The starting design is a nanobody modelled against an Hpt domain-containing protein from Hyphomonadaceae. It sits on a largely helical surface, touching it with all three CDR loops and a little of its framework. Every structure and binding effect described here comes from computed complexes, with nothing measured.

Target: MGKAKPIEIITPPNVLKAKLGGPLSLNSEDAIQRAEQALENLADEFDNWLDDELCRLEAAWDAGRALNDRENQLTAVYGASHDLKGLATTYGYPLITRYADSLCKLIADEPLRQIAPANLITAHIHACRTAMRDEIKSIDHPIGVALATELEAHVSKIRATQDA

Starting nanobody: QVQLQESGGGLVQPGGSLRLSCAASGLTSNFYIMSWYRQAPGKERELVATTISGDSNTQYADSVKGRFTISRDNAKNTVSLQMNSLKPEDTAVYYCNLELYTRDGKEEYWGQGTQVTVSS

Predicted complex (target, then binder):
């Protein structure tokens, strides 16, 4: 059994538990109201955490432009986009997961990093920011899906040239 | 209001050392790039070193690699530039630059500069 208890190490993922913790009222309308408020508070925190990751991605891409250290730059961009891919759907933005996954595929391998166009990397990052700014939360959003499809097509074309 | 305060400049002999410091106050985001630039008389301003908040990545101009070290104290939002093995060609006004990343966009700030003079 390891320990007395997993001390509730305060982390953002524990906010819902804290807001719903303890016995809920037997009045079902009171319980529903508390659950609804907890979900709204959690959604606000998800937006803040996702925005932090997006700022990190944006800063990582900008940081290497002046010193032409592309490998270190793309390592930082990959790490930030990989984290974003892992978080975005859970935080309510499934199309950002798609954009971040496409960016990861573009810059995951060293051969691809050598030829990945800077404007295509920029387009992926801008797509993520736009989805968050415009609160594009539906995986079926017509403009958001069209953008994802276009980005993925460009990445596929570049990946196919490496297989030649 | 974001403000940058530079310090640590001065006169030093060739081969000597100086440590520059830049303290940022009033930051509205935890995500920023801090850089040192320098400008010698009659020359264009050039990037010397850069570091990113929340990341250990640091980058240097070729002319200073191995001699200068940029470091960051996130608790104080302070960036330092340790300059060793100084040469007369390092003589310049050194400027702190901050690029701050917020939901409303990127904001850029400059310090007033601090003089470094390397002379025998």
């Amino acid at each position: 059994m390891g320990k007395a208890k997993p001390i509730e190490i305060i982390t953002p993922p524990n906010v819902l538990k804290a807001k719903l913790g303890g016995p809920l009222s037997l009045n079902s309308e009171d319980a529903i109201q508390r659950a609804e408020q907890a979900l709204e508070n959690l959604a606000d925190e998800f937006d803040n955490w996702l925005d932090d990751e997006l700022c990190r991605l944006e800063a990582a891409w900008d940081a290497g432009r002046a010193l032409n250290d592309r490998e270190n730059q793309l390592t930082a961009v990959y790490g930030a986009s990989h984290d974003l891919k892992g978080l975005a759907t859970t935080y309510g933005y499934p199309l950002i997961t798609r954009y971040a996954d496409s960016l990861c595929k573009l810059i995951a391998d060293e051969p691809l990093r050598q030829i990945a166009p800077a404007n295509l990397i920029t387009a992926h990052i801008h797509a993520c920011r736009t989805a968050m700014r415009d609160e594009i939360k539906s995986i079926d959003h017509p403009i958001g899906v069209a953008l994802a499809t276009e980005l993925e097509a460009h990445v596929s074309k570049i990946r196919a040239t490496q297989d030649a | 209001q974001v403000q940058l305060q530079e310090s640590g400049g001065g006169l030093v002999q060739p081969g000597g050392s100086l440590r520059l410091s830049c303290a940022a106050s009033g930051l509205t985001s935890n995500f920023y790039i801090m850089s040192w630039y320098r400008q010698a008389p009659g020359k264009e301003r050039e990037l010397v070193a850069t570091t990113i908040s929340g990341d250990s990545n640091t980058q240097y101009a070729d002319s200073v690699k191995g001699r200068f070290t940029i470091s960051r104290d996130n608790a104080k939002n302070t960036v330092s530039l340790q300059m060793n093995s100084l040469k007369p060609e390092d003589t310049a006004v050194y400027y702190c630059n901050l690029e701050l990343y917020t939901r409303d966009g990127k904001e850029e700030y400059w310090g007033q500069g601090t003089q470094v003079t390397v002379s025998s």

Numbering runs sequentially along each chain, not by an antibody scheme. In CDR1, F31 rests on the target's D52, C55 and R56, and I33 on its A59, D62 and A63. The binder's L47, I52 and Q59 cover target residues between A63 and D69. From CDR3, Y101 and R103 reach an acid-rich stretch of the target between D47 and D62.

Each variant is built on the best design so far, called the template.

## Phenylalanine at 99

The first mutation is E to F at position 99 in CDR3, where the glutamate has no steady contact with the target. Predicted binding is down against the template. The variant cannot be placed with confidence, so contacts do not explain the loss.

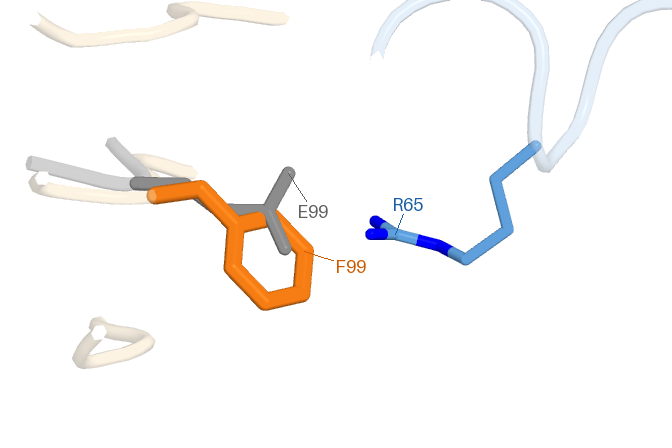
E to F at position 99 with target R65, showing the old side chain in gray, the new one in orange and the target in blue. Only one of the repeated predictions is pictured each time, with dashes for its possible hydrogen bonds; some don't hold up in repeat predictions, and the text doesn't count them.

## Leucine at 99

The same glutamate gives way to an aliphatic side chain, E to L at position 99. Modelled binding is far weaker than the template's, and no reliable pose emerges. With two hydrophobic replacements faring poorly, the charge or polarity of E99 may matter even without a steady partner.

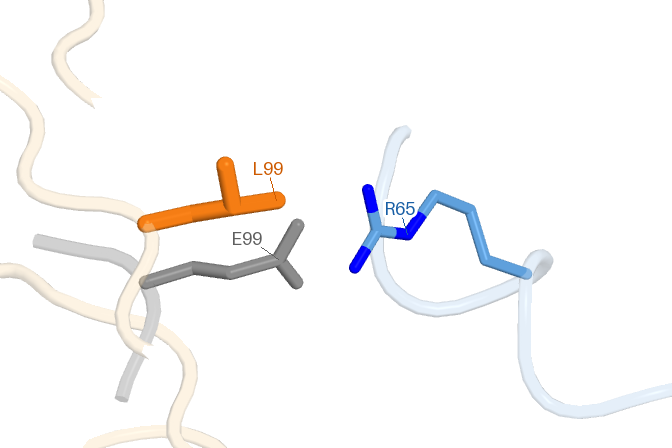
E to L at position 99, shown with target R65.

## Lysine at 59

Q to K at position 59 changes a CDR2 residue that lies against the target's L67 and D69. The prediction is a regression from the template, with the pose left uncertain. Having an aspartate nearby is apparently not enough to make a positive charge useful.

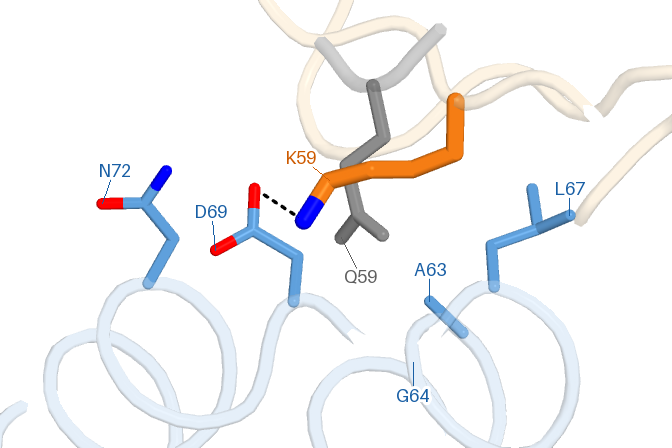
Q to K at position 59, with target residues including L67 and D69.

## Leucine at 57, valine at 101

This variant pairs N to L at position 57 with Y to V at position 101. N57 only grazes the target's N72 and Q73, while Y101 lies across its C55, E58, A59 and D62 and hydrogen-bonds to D62. In the model, the pair seems to hurt binding, and no convincing complex forms. Losing the tyrosine's contacts is a plausible cause, but the two mutations cannot be separated.

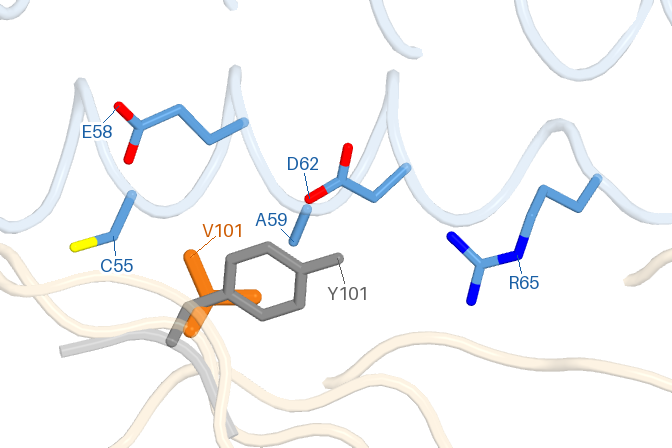
Y to V at position 101, with target C55, E58, A59, D62 and R65.

## Tyrosine at 55

D to Y at position 55 puts an aromatic ring where CDR2 just brushes the target's A76. Computed binding is down from the template. There is no dependable pose to inspect, though the ring may be too bulky for this spot.

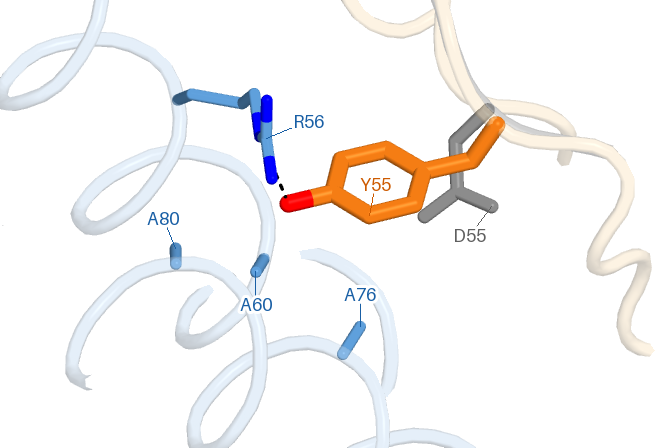
D to Y at position 55, with target R56, A60, A76 and A80.

## Isoleucine at 101

Y to I at position 101 changes only the tyrosine that spans the target's C55 to D62. The variant is predicted to bind far more weakly than the template, and its placement is unclear. Isoleucine offers neither a flat ring nor a hydroxyl, so it probably cannot reproduce the packing or the hydrogen bond.

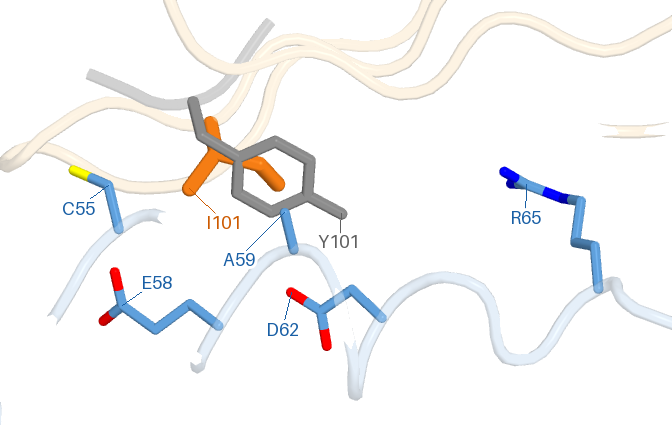
Y to I at position 101, with target C55, E58, A59, D62 and R65.

## Leucine at 57, threonine at 103

N to L at position 57 returns, now with R to T at position 103. N57 makes only glancing contact, whereas R103 hydrogen-bonds to the target's N48 and D47 backbone and leans on its D51. The computed result is a large regression from the template, without a trustworthy pose. Threonine lacks the reach and charge that likely suit this acidic patch, although the leucine may share the blame.

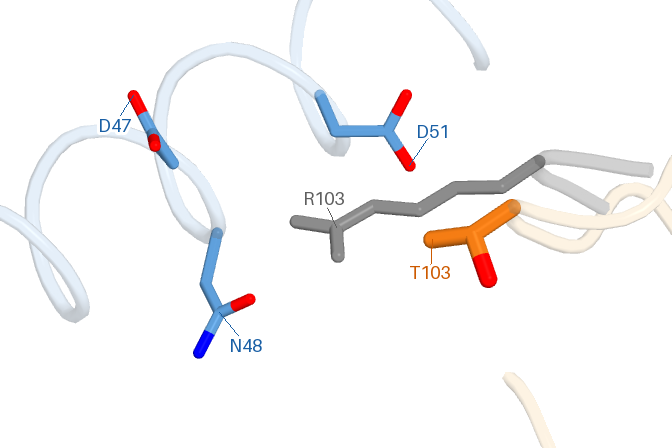
R to T at position 103, with target D47, N48 and D51.

## Isoleucine at 31

F to I at position 31 replaces the CDR1 ring that rests on the target's D52, C55 and R56. In the prediction it seems to help binding greatly, and this variant becomes the template. I31 touches the same three residues, while the binder's Q59 gains a hydrogen bond to the backbone of target A63. The smaller, branched side chain may fit the helix more snugly and let the rest of the nanobody settle.

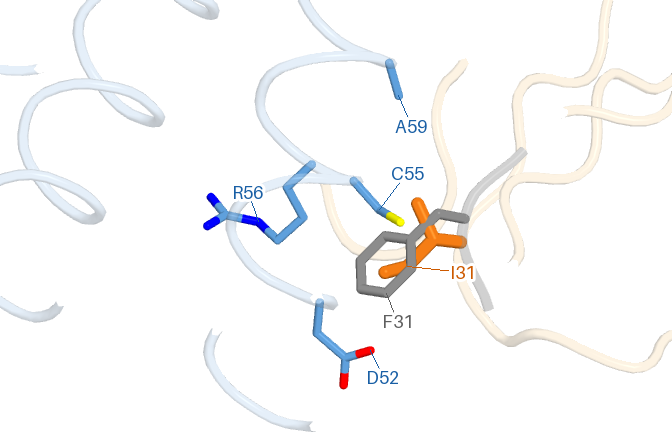
F to I at position 31, with target D52, C55, R56 and A59.

## Arginine at 52, serine at 101

I to R at position 52 comes with Y to S at position 101. In the template, I52 sits on the target's A59, A60 and A63, and Y101 keeps its packing and its bond to target D62. Predicted binding is sharply down, and the complex has no clear arrangement. Alanines offer little to a long, charged side chain, and serine cannot cover the area of a ring, so either mutation could be responsible.

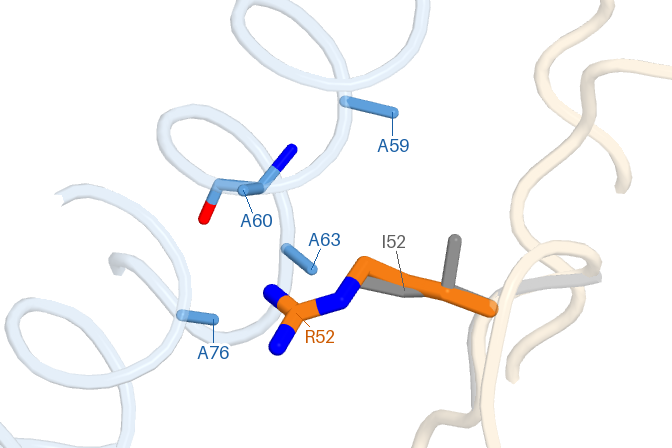
I to R at position 52, laid onto the earlier design's pose, with target A59, A60, A63 and A76.

## Arginine at 106

K to R at position 106 alters a CDR3 lysine that forms a salt bridge with the target's D62. Modelled binding is about equivalent, so the template keeps its lysine. R106 only skims D62, which suggests that the bridge is dispensable, at least while a positive charge stays nearby.

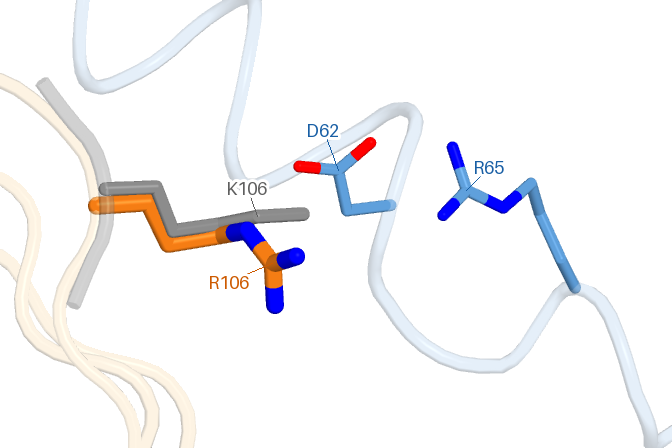
K to R at position 106, with target D62 and R65.

## Valine at 55, serine at 102

Next come D to V at position 55 and T to S at position 102. D55 has no steady contact in this template, and T102 lightly touches the target's C55. The pair is a predicted improvement, and both mutations enter the template.

V55 still has no steady partner, S102 brushes target D51 and C55, and the binder's R103 regains its hydrogen bond to the target's D47 backbone. A smaller neighbor may help R103 into place, or shedding a negative charge may suit this acidic target. Neither mutation is tested alone.

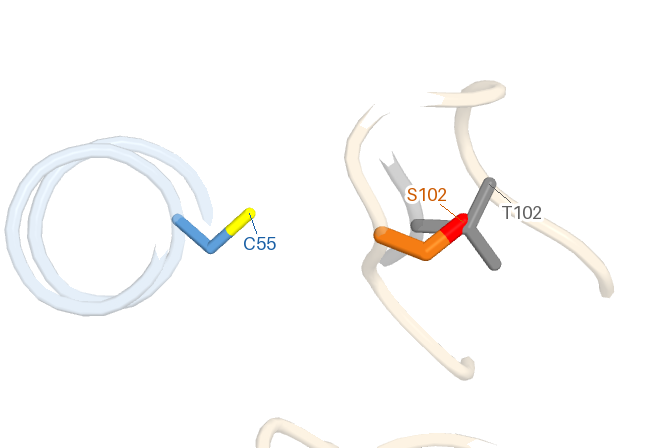
T to S at position 102, shown with target C55.

## Aspartate at 57

N to D at position 57 changes a residue that now hydrogen-bonds to the backbone of target N72 and rests on A76. Binding is expected to be weaker than the template's. D57 hardly reaches either residue. The binder also loses Q59's bond to target A63 and a salt bridge the template makes from E99 to target R65, though K106 no longer sits by that arginine's like charge. Aspartate's side chain cannot donate a hydrogen bond, which may be what unsettles the interface.

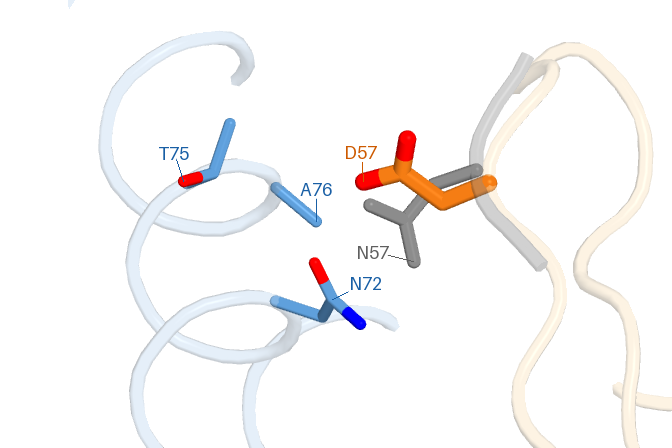
N to D at position 57, with target N72, T75 and A76.

## Tryptophan at 101

Y to W at position 101 enlarges the ring lying on the target's C55, E58, A59 and D62. In the model, this seems to hurt binding badly. W101 loses both the C55 contact and the hydrogen bond to D62. The binder's E99 also gives up its bridge to target R65 and ends up near the negatively charged D62. Tyrosine's particular shape and hydroxyl appear to matter beyond its being aromatic.

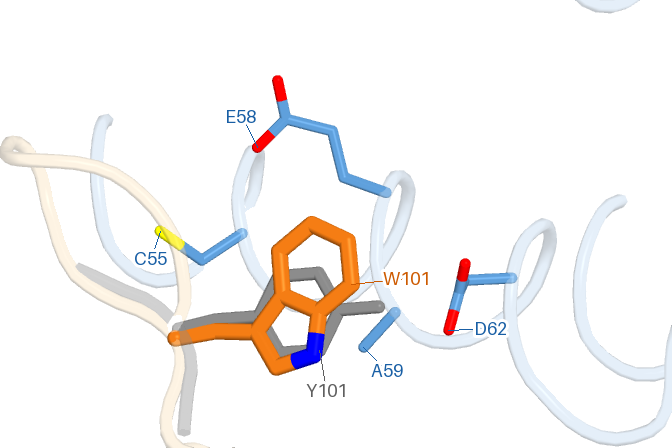
Y to W at position 101, with target C55, E58, A59 and D62.

## Aspartate at 31, serine at 33

This variant combines I to D at position 31 with I to S at position 33. I31 covers the target's D52, C55 and R56, and I33 its A59, D62 and A63. Computed binding falls far below the template's, with no credible pose. The pair probably strips CDR1 of its hydrophobic packing, and D31 may also repel target D52, but their separate effects are unknown.

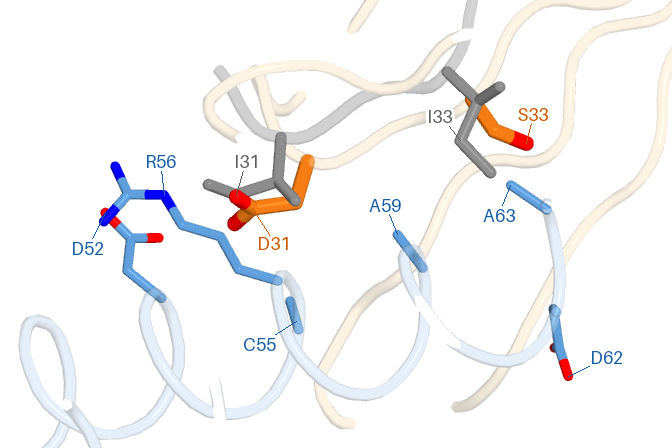
I to D at position 31 and I to S at position 33, with target D52, C55, R56, A59, D62 and A63.

## Tyrosine at 103

R to Y at position 103 replaces the arginine that bonds to the target's D47 backbone and leans on its D51. Predicted binding is weaker than the template's. Y103 still lies against D51 and hydrogen-bonds to it through its own backbone, but the link to D47 is gone. As with threonine, the missing reach and positive charge are a likely cost.

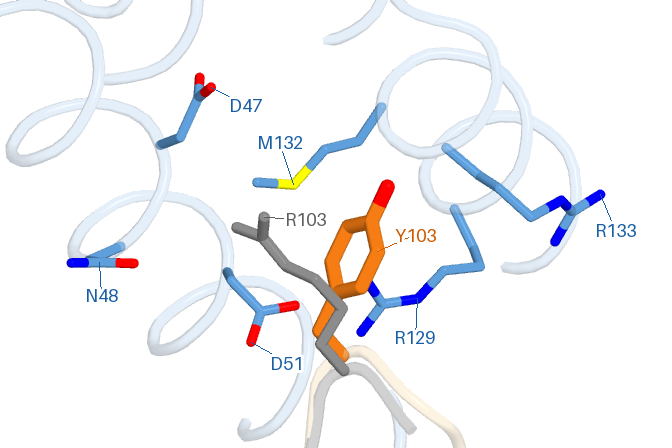
R to Y at position 103, with target residues including D47, N48, D51 and M132.

## Glutamate at 50

T to E at position 50 lengthens a CDR2 residue in faint contact with the target's G64 and L67. The prediction shows essentially no change from the template, which keeps T50. E50 packs against target A63 and bonds to the G64 backbone, while the binder's N57 and T58 gain hydrogen bonds to target N72. However, Q59 and R103 lose their bonds to the target's backbone, so gains and losses may cancel.

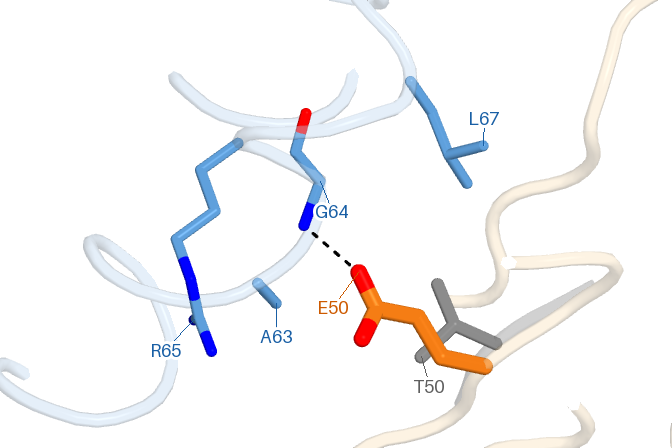
T to E at position 50, with target A63, G64, R65 and L67.

## Lysine at 57, arginine at 59

N to K at position 57 and Q to R at position 59 replace two amides that hydrogen-bond to the target's backbone, at N72 and A63 respectively. As modelled, the pair seems to hurt binding severely, and the nanobody finds no well-defined placement. Longer, charged side chains probably fit these backbone contacts poorly, though the loss cannot be assigned to either alone.

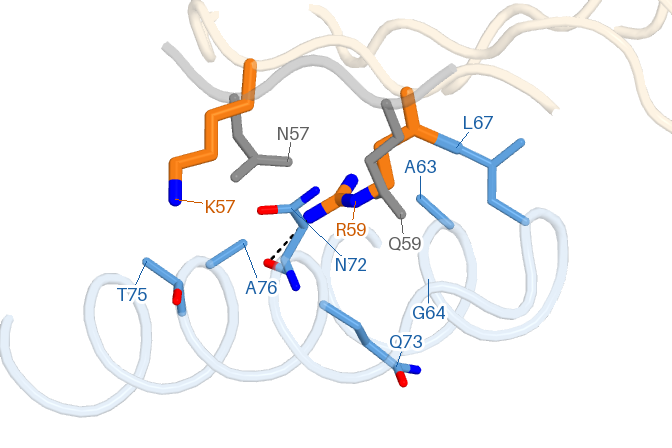
N to K at position 57 and Q to R at position 59, with target residues including A63, N72 and A76.

## Glutamate at 101

Y to E at position 101 puts an acid in place of the ring that spans the target's C55, E58, A59 and D62. Predicted binding is far down from the template, and no firm pose results. Glutamate likely forfeits the ring's packing while bringing a negative charge toward target E58 and D62.

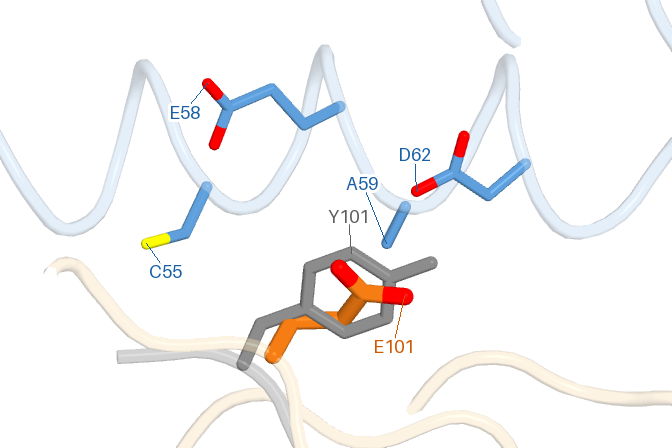
Y to E at position 101, with target C55, E58, A59 and D62.

## The final design

The best design carries F to I at position 31, D to V at position 55 and T to S at position 102. It is predicted to bind far better than the starting nanobody, with moderate confidence in the modelled interface.

Final nanobody: QVQLQESGGGLVQPGGSLRLSCAASGLTSNIYIMSWYRQAPGKERELVATTISGVSNTQYADSVKGRFTISRDNAKNTVSLQMNSLKPEDTAVYYCNLELYSRDGKEEYWGQGTQVTVSS

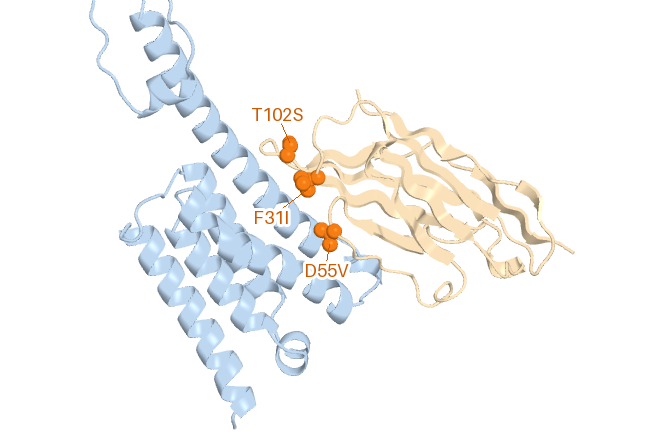
The final complex, with the target in pale blue, the binder in pale orange and side chains that differ from the start as orange spheres.

## What this target wants

The predictions favor compact hydrophobic side chains along the target's helix from D52 to A63, supplied by the binder's I31, I33 and I52, with L47 covering target A66 and L67. Isoleucine in place of phenylalanine at 31 is the clearest single gain. At 101 they favor tyrosine, which combines broad packing with a hydrogen bond to target D62. Every variant that replaces it fares worse.

Around that core, the models prefer neutral amides at binder positions 57 and 59 to bond with the target's backbone, arginine at 103 beside target D47 and D51, and glutamate at 99, which pairs with target R65 in the final design. Valine at 55 and serine at 102 are favored as a pair. Position 106 accepts lysine or arginine, and position 50 threonine or glutamate.

The predictions argue against making both CDR1 isoleucines polar, charging position 57 or 59, placing a large hydrophobic residue at 99 or tyrosine at 55, and giving up Y101 or R103.